A nanobody against a Burkholderiales response regulator

How does a binder grip a surface where charged side chains lie among hydrophobic ones? Covering a greasy patch releases water favorably, but covering a charge takes away water that something must replace. That was the problem posed by a site spanning helices and a strand of a response regulator from Burkholderiales.

The target sequence was: MQPSASVDFQAKTAAQLSVARILIADDNVDAADTLAMLLETSRYETRTAYNGEQAVELAQSFHPDLAILDINMPVMDGYEACRRLKSMDGPTPILVALTGRGQPADKALARAAGFDIHLLKPTDGGELCRLVDRALADR

The starting nanobody was: QVQLVESGGGLVQSGDSLRLSCTASGRTFSYSDMGWYRQAPGKRRELVADIDEGGSTVYADSVKGRFTISRDNTKDTVYLQMNSLKPEDTAVYYCNAEVEGILRNYWGKGTQVTVSS

Backbone model:
Amino acid sequence: MQPSASVDFQAKTAAQLSVARILIADDNVDAADTLAMLLETSRYETRTAYNGEQAVELAQSFHPDLAILDINMPVMDGYEACRRLKSMDGPTPILVALTGRGQPADKALARAAGFDIHLLKPTDGGELCRLVDRALADR
Amino acid sequence: QVQLVESGGGLVQSGDSLRLSCTASGRTFSYSDMGWYRQAPGKRRELVADIDEGGSTVYADSVKGRFTISRDNTKDTVYLQMNSLKPEDTAVYYCNAEVEGILRNYWGKGTQVTVSS
């Protein structure tokens, strides 16, 4: 905190931190599972998917507040998954792209697909958790 | 919160020029990338041009040689000079800015550019 780490934290903010839902999609199973465990230590609820199609299917029942999508996934890549998530009924999750490519053209494709945040692999897990905290607090 | 305000859109004839501008306001941030995207009816939003803090640029192939992006970091403003406009350039043009450090992207509400033949 967090800017409101005092006793003046609003009850709504504290409850939202304990309830926020994060979807993680990465075809690297160990990376996805590791990130999920790290985020659960921060008291987020997580679900993991290992391709874009699974991510879109899970989002329909899980209703994530934030989704972290690797771009290069089998069956359905992260760009298409992002577009599908943005077109679903209801509140759109905050979309975070996690990619091994940082060329300007790659970032532009992610932006055009609807990603709010574009992160380059490898990303430190602590930095990613802080980014998630900030993104959810600013929504 | 960062707010992006576009201006300069309008209705013009084929061959004309327009200059778009977009100013980021609300809080003092440094912006790593600023850029322009467009969306024509029934199409996906696409890159037009992007410029990083150091002035390095990327352009869509369809606009190279006709459009020029620039930025003024002292005013947190990005510009798009659009020359030799074609009917195919008709779209809503959106400003984008990425805040340095937090890597969050912000978008303007868009400005309509219509090019009649």

All structures and outcomes here were predicted by a model, and none was measured. Residues are numbered sequentially along each chain, without an antibody numbering scheme.

In the starting complex, the binder's D33, D50 and E98 formed salt bridges with target R111, and D33 and E98 also paired with target K107. The framework rested Y37, L47 and V58 along the same helix, while its R44 paired with target E80. CDR3 ran past target D116 and I117 and reached out to R134. This was the first working design.

The first mutant carried I102L, in CDR3, where isoleucine lay against target R134. Judged against the working design, it was predicted to bind less well, and it was dropped. Leucine only grazed the arginine. Since the two side chains are isomers, the difference probably came from shape, with isoleucine's branch near the backbone fitting better.

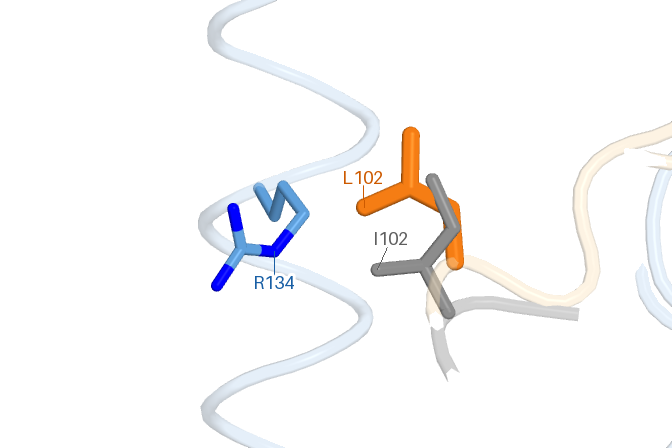
Binder mutation I102L is shown with target R134, with the old side chain in gray, the new one in orange and the target in blue. Only one of the repeated predictions is pictured each time, with dashes for its possible hydrogen bonds; only those that persist from model to model count as bonds in the text.

I102E put an acid in place of that same isoleucine beside target R134. Were the binder to take it on, the expected result would be a large loss of binding, so isoleucine stayed. Glutamate made no lasting contact with the target. It apparently gave up the hydrophobic packing without gaining a salt bridge in return.

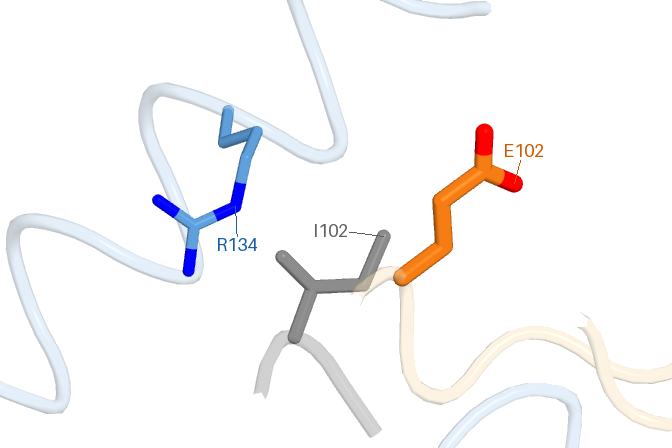
Binder mutation I102E is shown with target R134.

Next door, G101D replaced a CDR3 glycine that had no persistent target contact. Predicted affinity stood above that of the working design, and the mutation was carried forward. The aspartate only brushed target R134, so the gain may have come from longer-range charge attraction, or from a loop made less floppy by losing glycine.

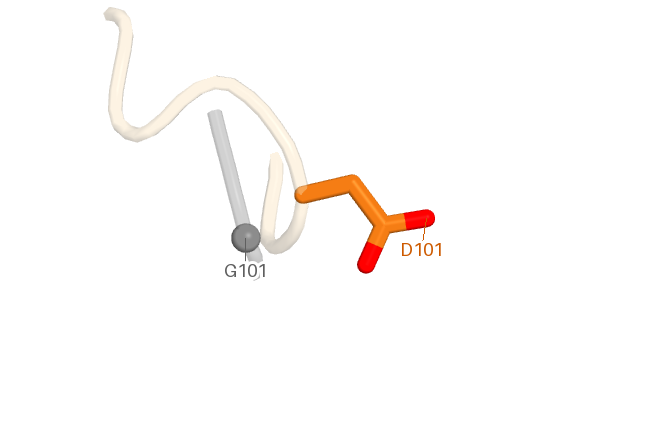
The close-up shows binder mutation G101D.

N105W changed a CDR3 asparagine that hydrogen-bonded to target R111 and H118 and to the backbone of D116, with which its own backbone also paired. Upon this mutation, the modelled complex formed far less readily, and asparagine was retained. The mutant could not be placed reliably on the target. Plausibly, the bulky indole could neither fit the space nor reproduce the amide's hydrogen bonds.

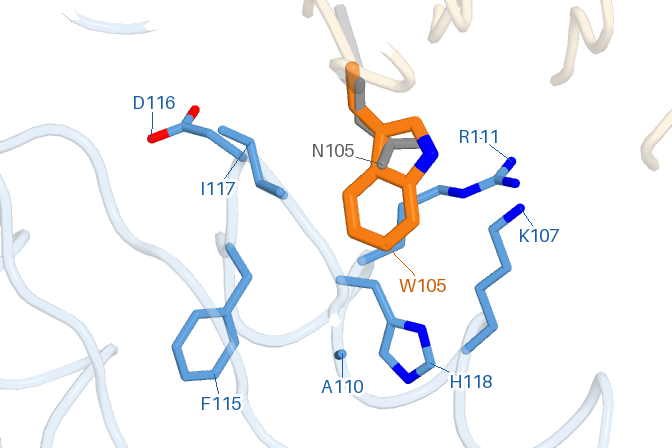
Binder mutation N105W is shown among target residues including R111, D116 and H118.

R104Y altered a CDR3 arginine that lay against target I94 and I117 and hydrogen-bonded to the backbone of A135. Compared with the working design, it conferred improved predicted binding, and it joined G101D. Tyrosine settled against target D116 and I117. A flat ring may have covered this stretch with less flexibility to lose than a long arginine.

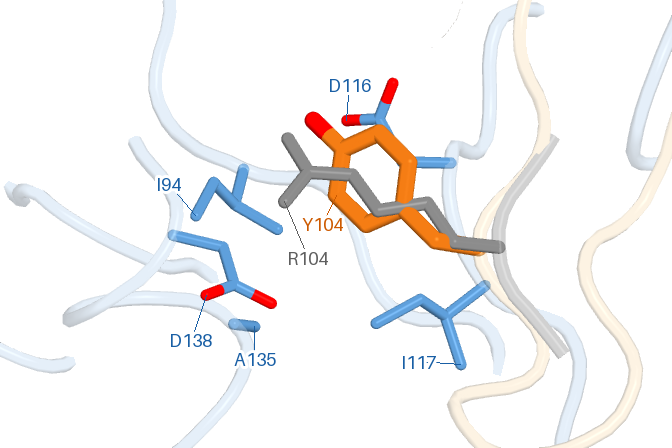
Binder mutation R104Y is shown with target I94, D116, I117, A135 and D138.

L103V shortened a CDR3 leucine that lightly touched target D116 through L119, as well as L131. The predicted result of adopting it was a loss of binding, so leucine remained. Valine still skimmed target D116 through H118 but fell short of L119 and L131, suggesting that even these light hydrophobic contacts were useful.

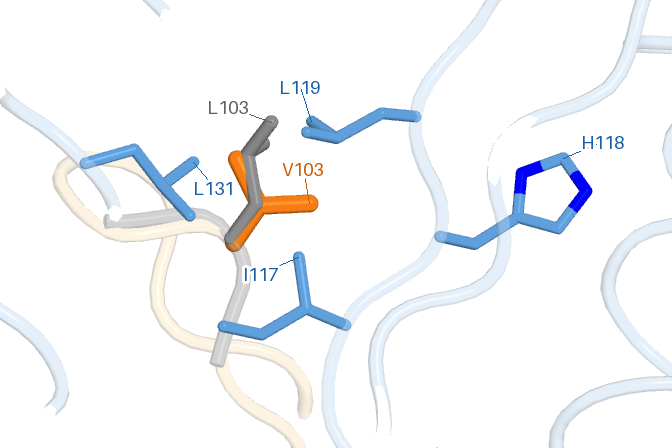
Binder mutation L103V is shown with target I117, H118, L119 and L131.

In CDR1, D33I replaced the aspartate that bridged to target K107 and R111. Computed affinity stood far below that of the working design, and the mutant was set aside. Isoleucine still leaned on target R111, but both salt bridges from this position were gone. Packing alone seemingly could not make up for leaving those positive charges less well compensated.

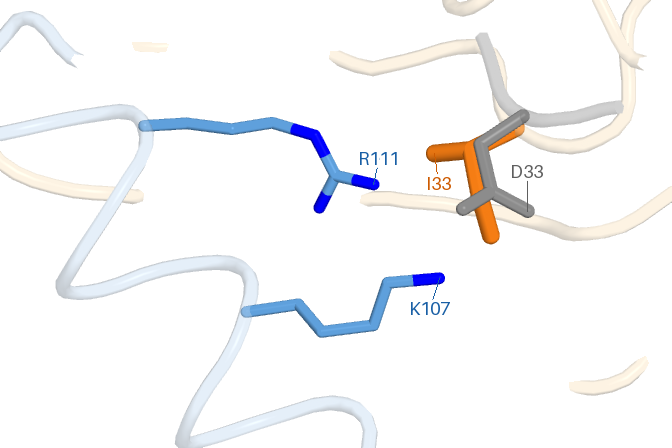
Binder mutation D33I is shown with target K107 and R111.

At the base of CDR3, N96Y enlarged a residue that just reached target R111. With this mutation, the complex was predicted to form far less readily, and it was not kept. Yet tyrosine packed against target R111, and binder Y37 gained a hydrogen bond to the backbone of target A108. These contacts did not explain the loss, though the ring might have disturbed the charged network nearby.

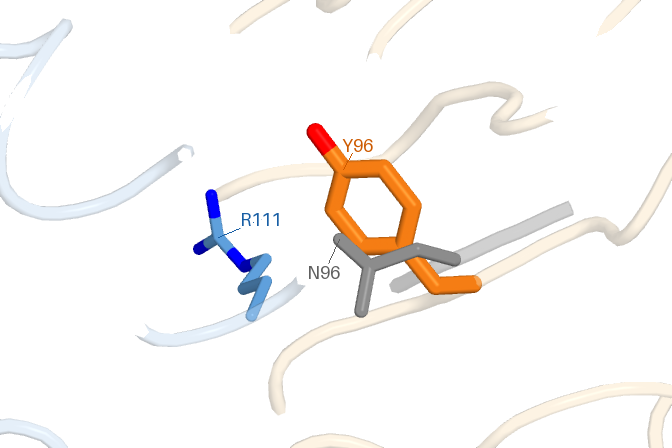
Binder mutation N96Y is shown with target R111.

N105R returned to the asparagine that hydrogen-bonded to target R111 and the backbone of D116. Judged against the working design, it conferred greatly diminished binding in the model and was discarded. No dependable bound arrangement emerged. Repulsion from target R111 was possible, but neutral tryptophan had also fared badly, so excess size and lost hydrogen bonds offered the better shared explanation.

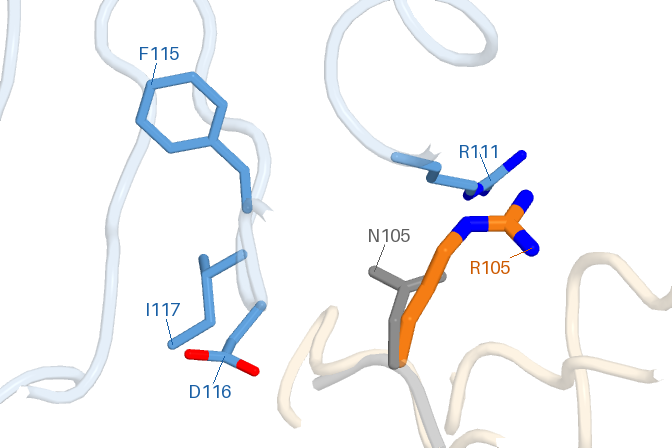
Binder mutation N105R is overlaid on the working design's pose, with target R111, F115, D116 and I117.

Y104G removed the ring that rested on target D116 and I117. Had the binder taken it on, the predicted result would have been a large loss of binding, so tyrosine stayed. Here too the binder's placement was uncertain. Glycine offered no side chain for packing and probably loosened the loop as well.

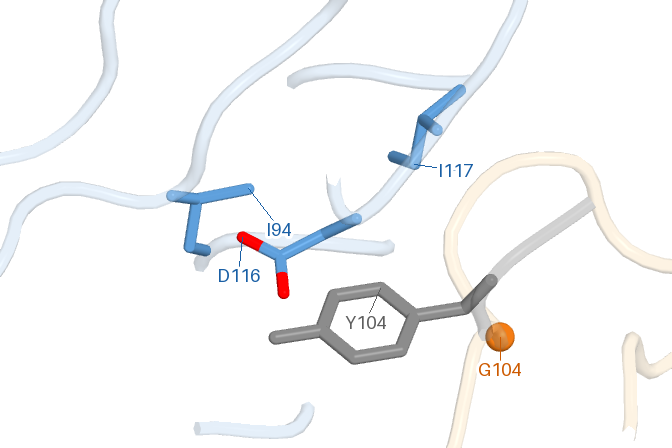
Binder mutation Y104G is overlaid on the working design's pose, with target I94, D116 and I117.

V99S changed a CDR3 valine with no regular contact across the interface. Predicted affinity rose above that of the working design, and the mutation was kept alongside G101D and R104Y. Serine made no regular contact either, but binder D101 gained a salt bridge with target R134, and binder I102 now lay against target A135. The effect was probably indirect, with the smaller, polar residue letting the loop sit better against that helix.

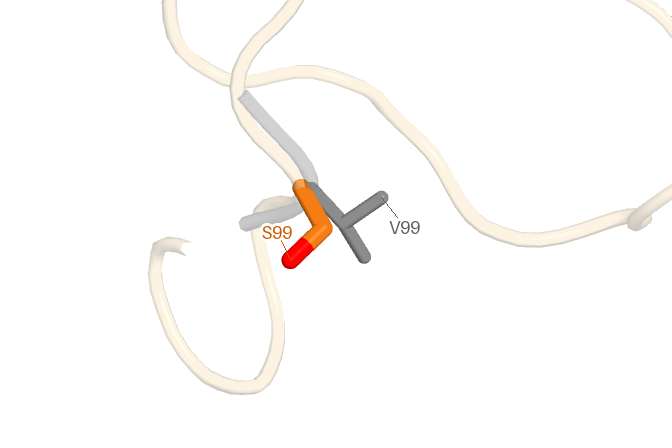
The close-up shows binder mutation V99S.

Y104R restored the original arginine where tyrosine covered target D116 and I117. Upon this reversal, the modelled complex formed less readily, and tyrosine was retained. Arginine touched target I117 and recovered its hydrogen bond to the backbone of A135, but lost the packing on D116. The ring's coverage thus seemed worth more than that bond, with or without V99S.

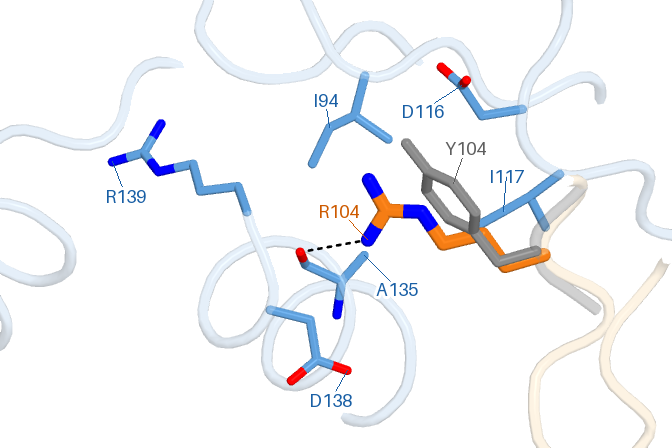
Binder mutation Y104R is shown among target residues including D116, I117 and A135.

In CDR1, R27S replaced an arginine in glancing contact with target D138. Set against the working design, it conferred essentially no change in predicted binding and was not adopted. Serine had no stable contact with the target, which suggested that the peripheral arginine had contributed little.

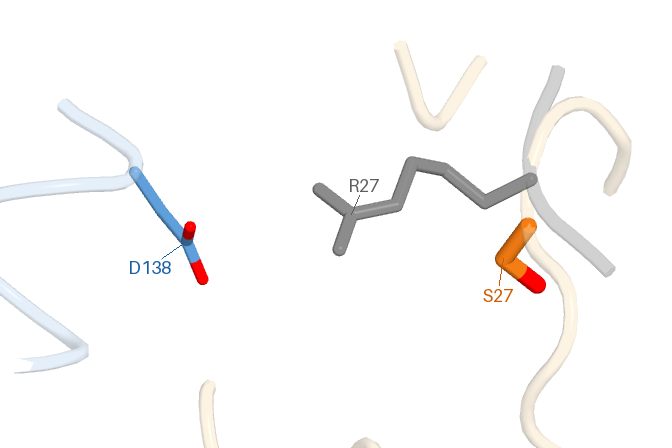
Binder mutation R27S is shown with target D138.

Y104F took the hydroxyl off the tyrosine lying on target D116 and I117. Were the binder to take it on, binding would be expected to stay about the same, and the working design was left unchanged. Phenylalanine kept both contacts, pointing to the ring as the useful part.

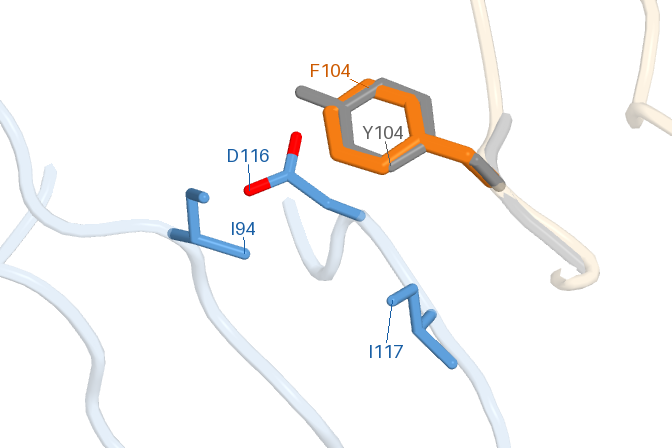
Binder mutation Y104F is shown with target I94, D116 and I117.

D101Q put a neutral amide in place of the aspartate that now packed against target R134 and formed a salt bridge with it. Computed affinity fell far below that of the working design, so aspartate remained. Glutamine scarcely reached the arginine. Since aspartate had also beaten glycine, negative charge was the likeliest advantage, although length may have mattered too.

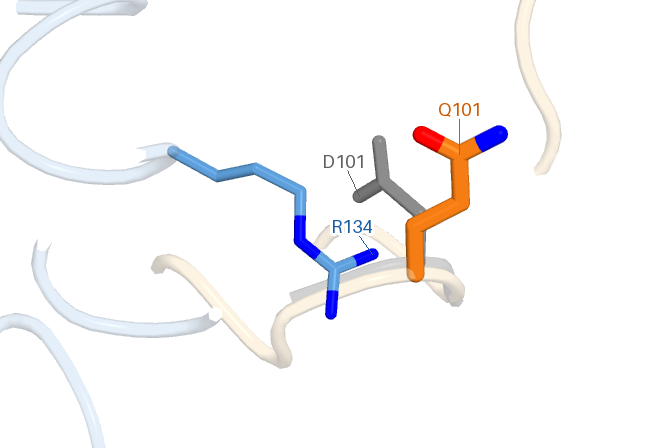
Binder mutation D101Q is shown with target R134.

The best design overall carried V99S + G101D + R104Y. It was predicted to bind far better than the starting nanobody, and its interface was modelled with confidence.

Its sequence was: QVQLVESGGGLVQSGDSLRLSCTASGRTFSYSDMGWYRQAPGKRRELVADIDEGGSTVYADSVKGRFTISRDNTKDTVYLQMNSLKPEDTAVYYCNAESEDILYNYWGKGTQVTVSS

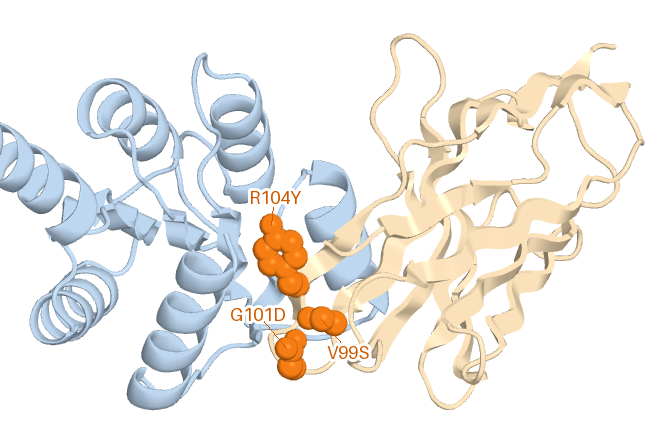
The whole final complex is shown with the target in pale blue, the binder in pale orange and the side chains that differ from the start as orange spheres.

What, then, did this target want? The predictions favored acids placed to meet its basic residues: binder D33 at target K107 and R111, and binder D101 at target R134. The binder's D50 and E98 and its framework residues Y37, R44, L47, V58 and W107 also formed part of the interface, though none was varied. Along CDR3, the predictions favored serine over valine at 99, isoleucine at 102, the reach of leucine at 103, an aromatic ring at 104 and a compact, hydrogen-bonding asparagine at 105. They argued most strongly against neutral replacements at binder positions 33 and 101, bulky side chains at 96 and 105, glycine at 104, and trading the hydrophobic packing at 102 for an acid.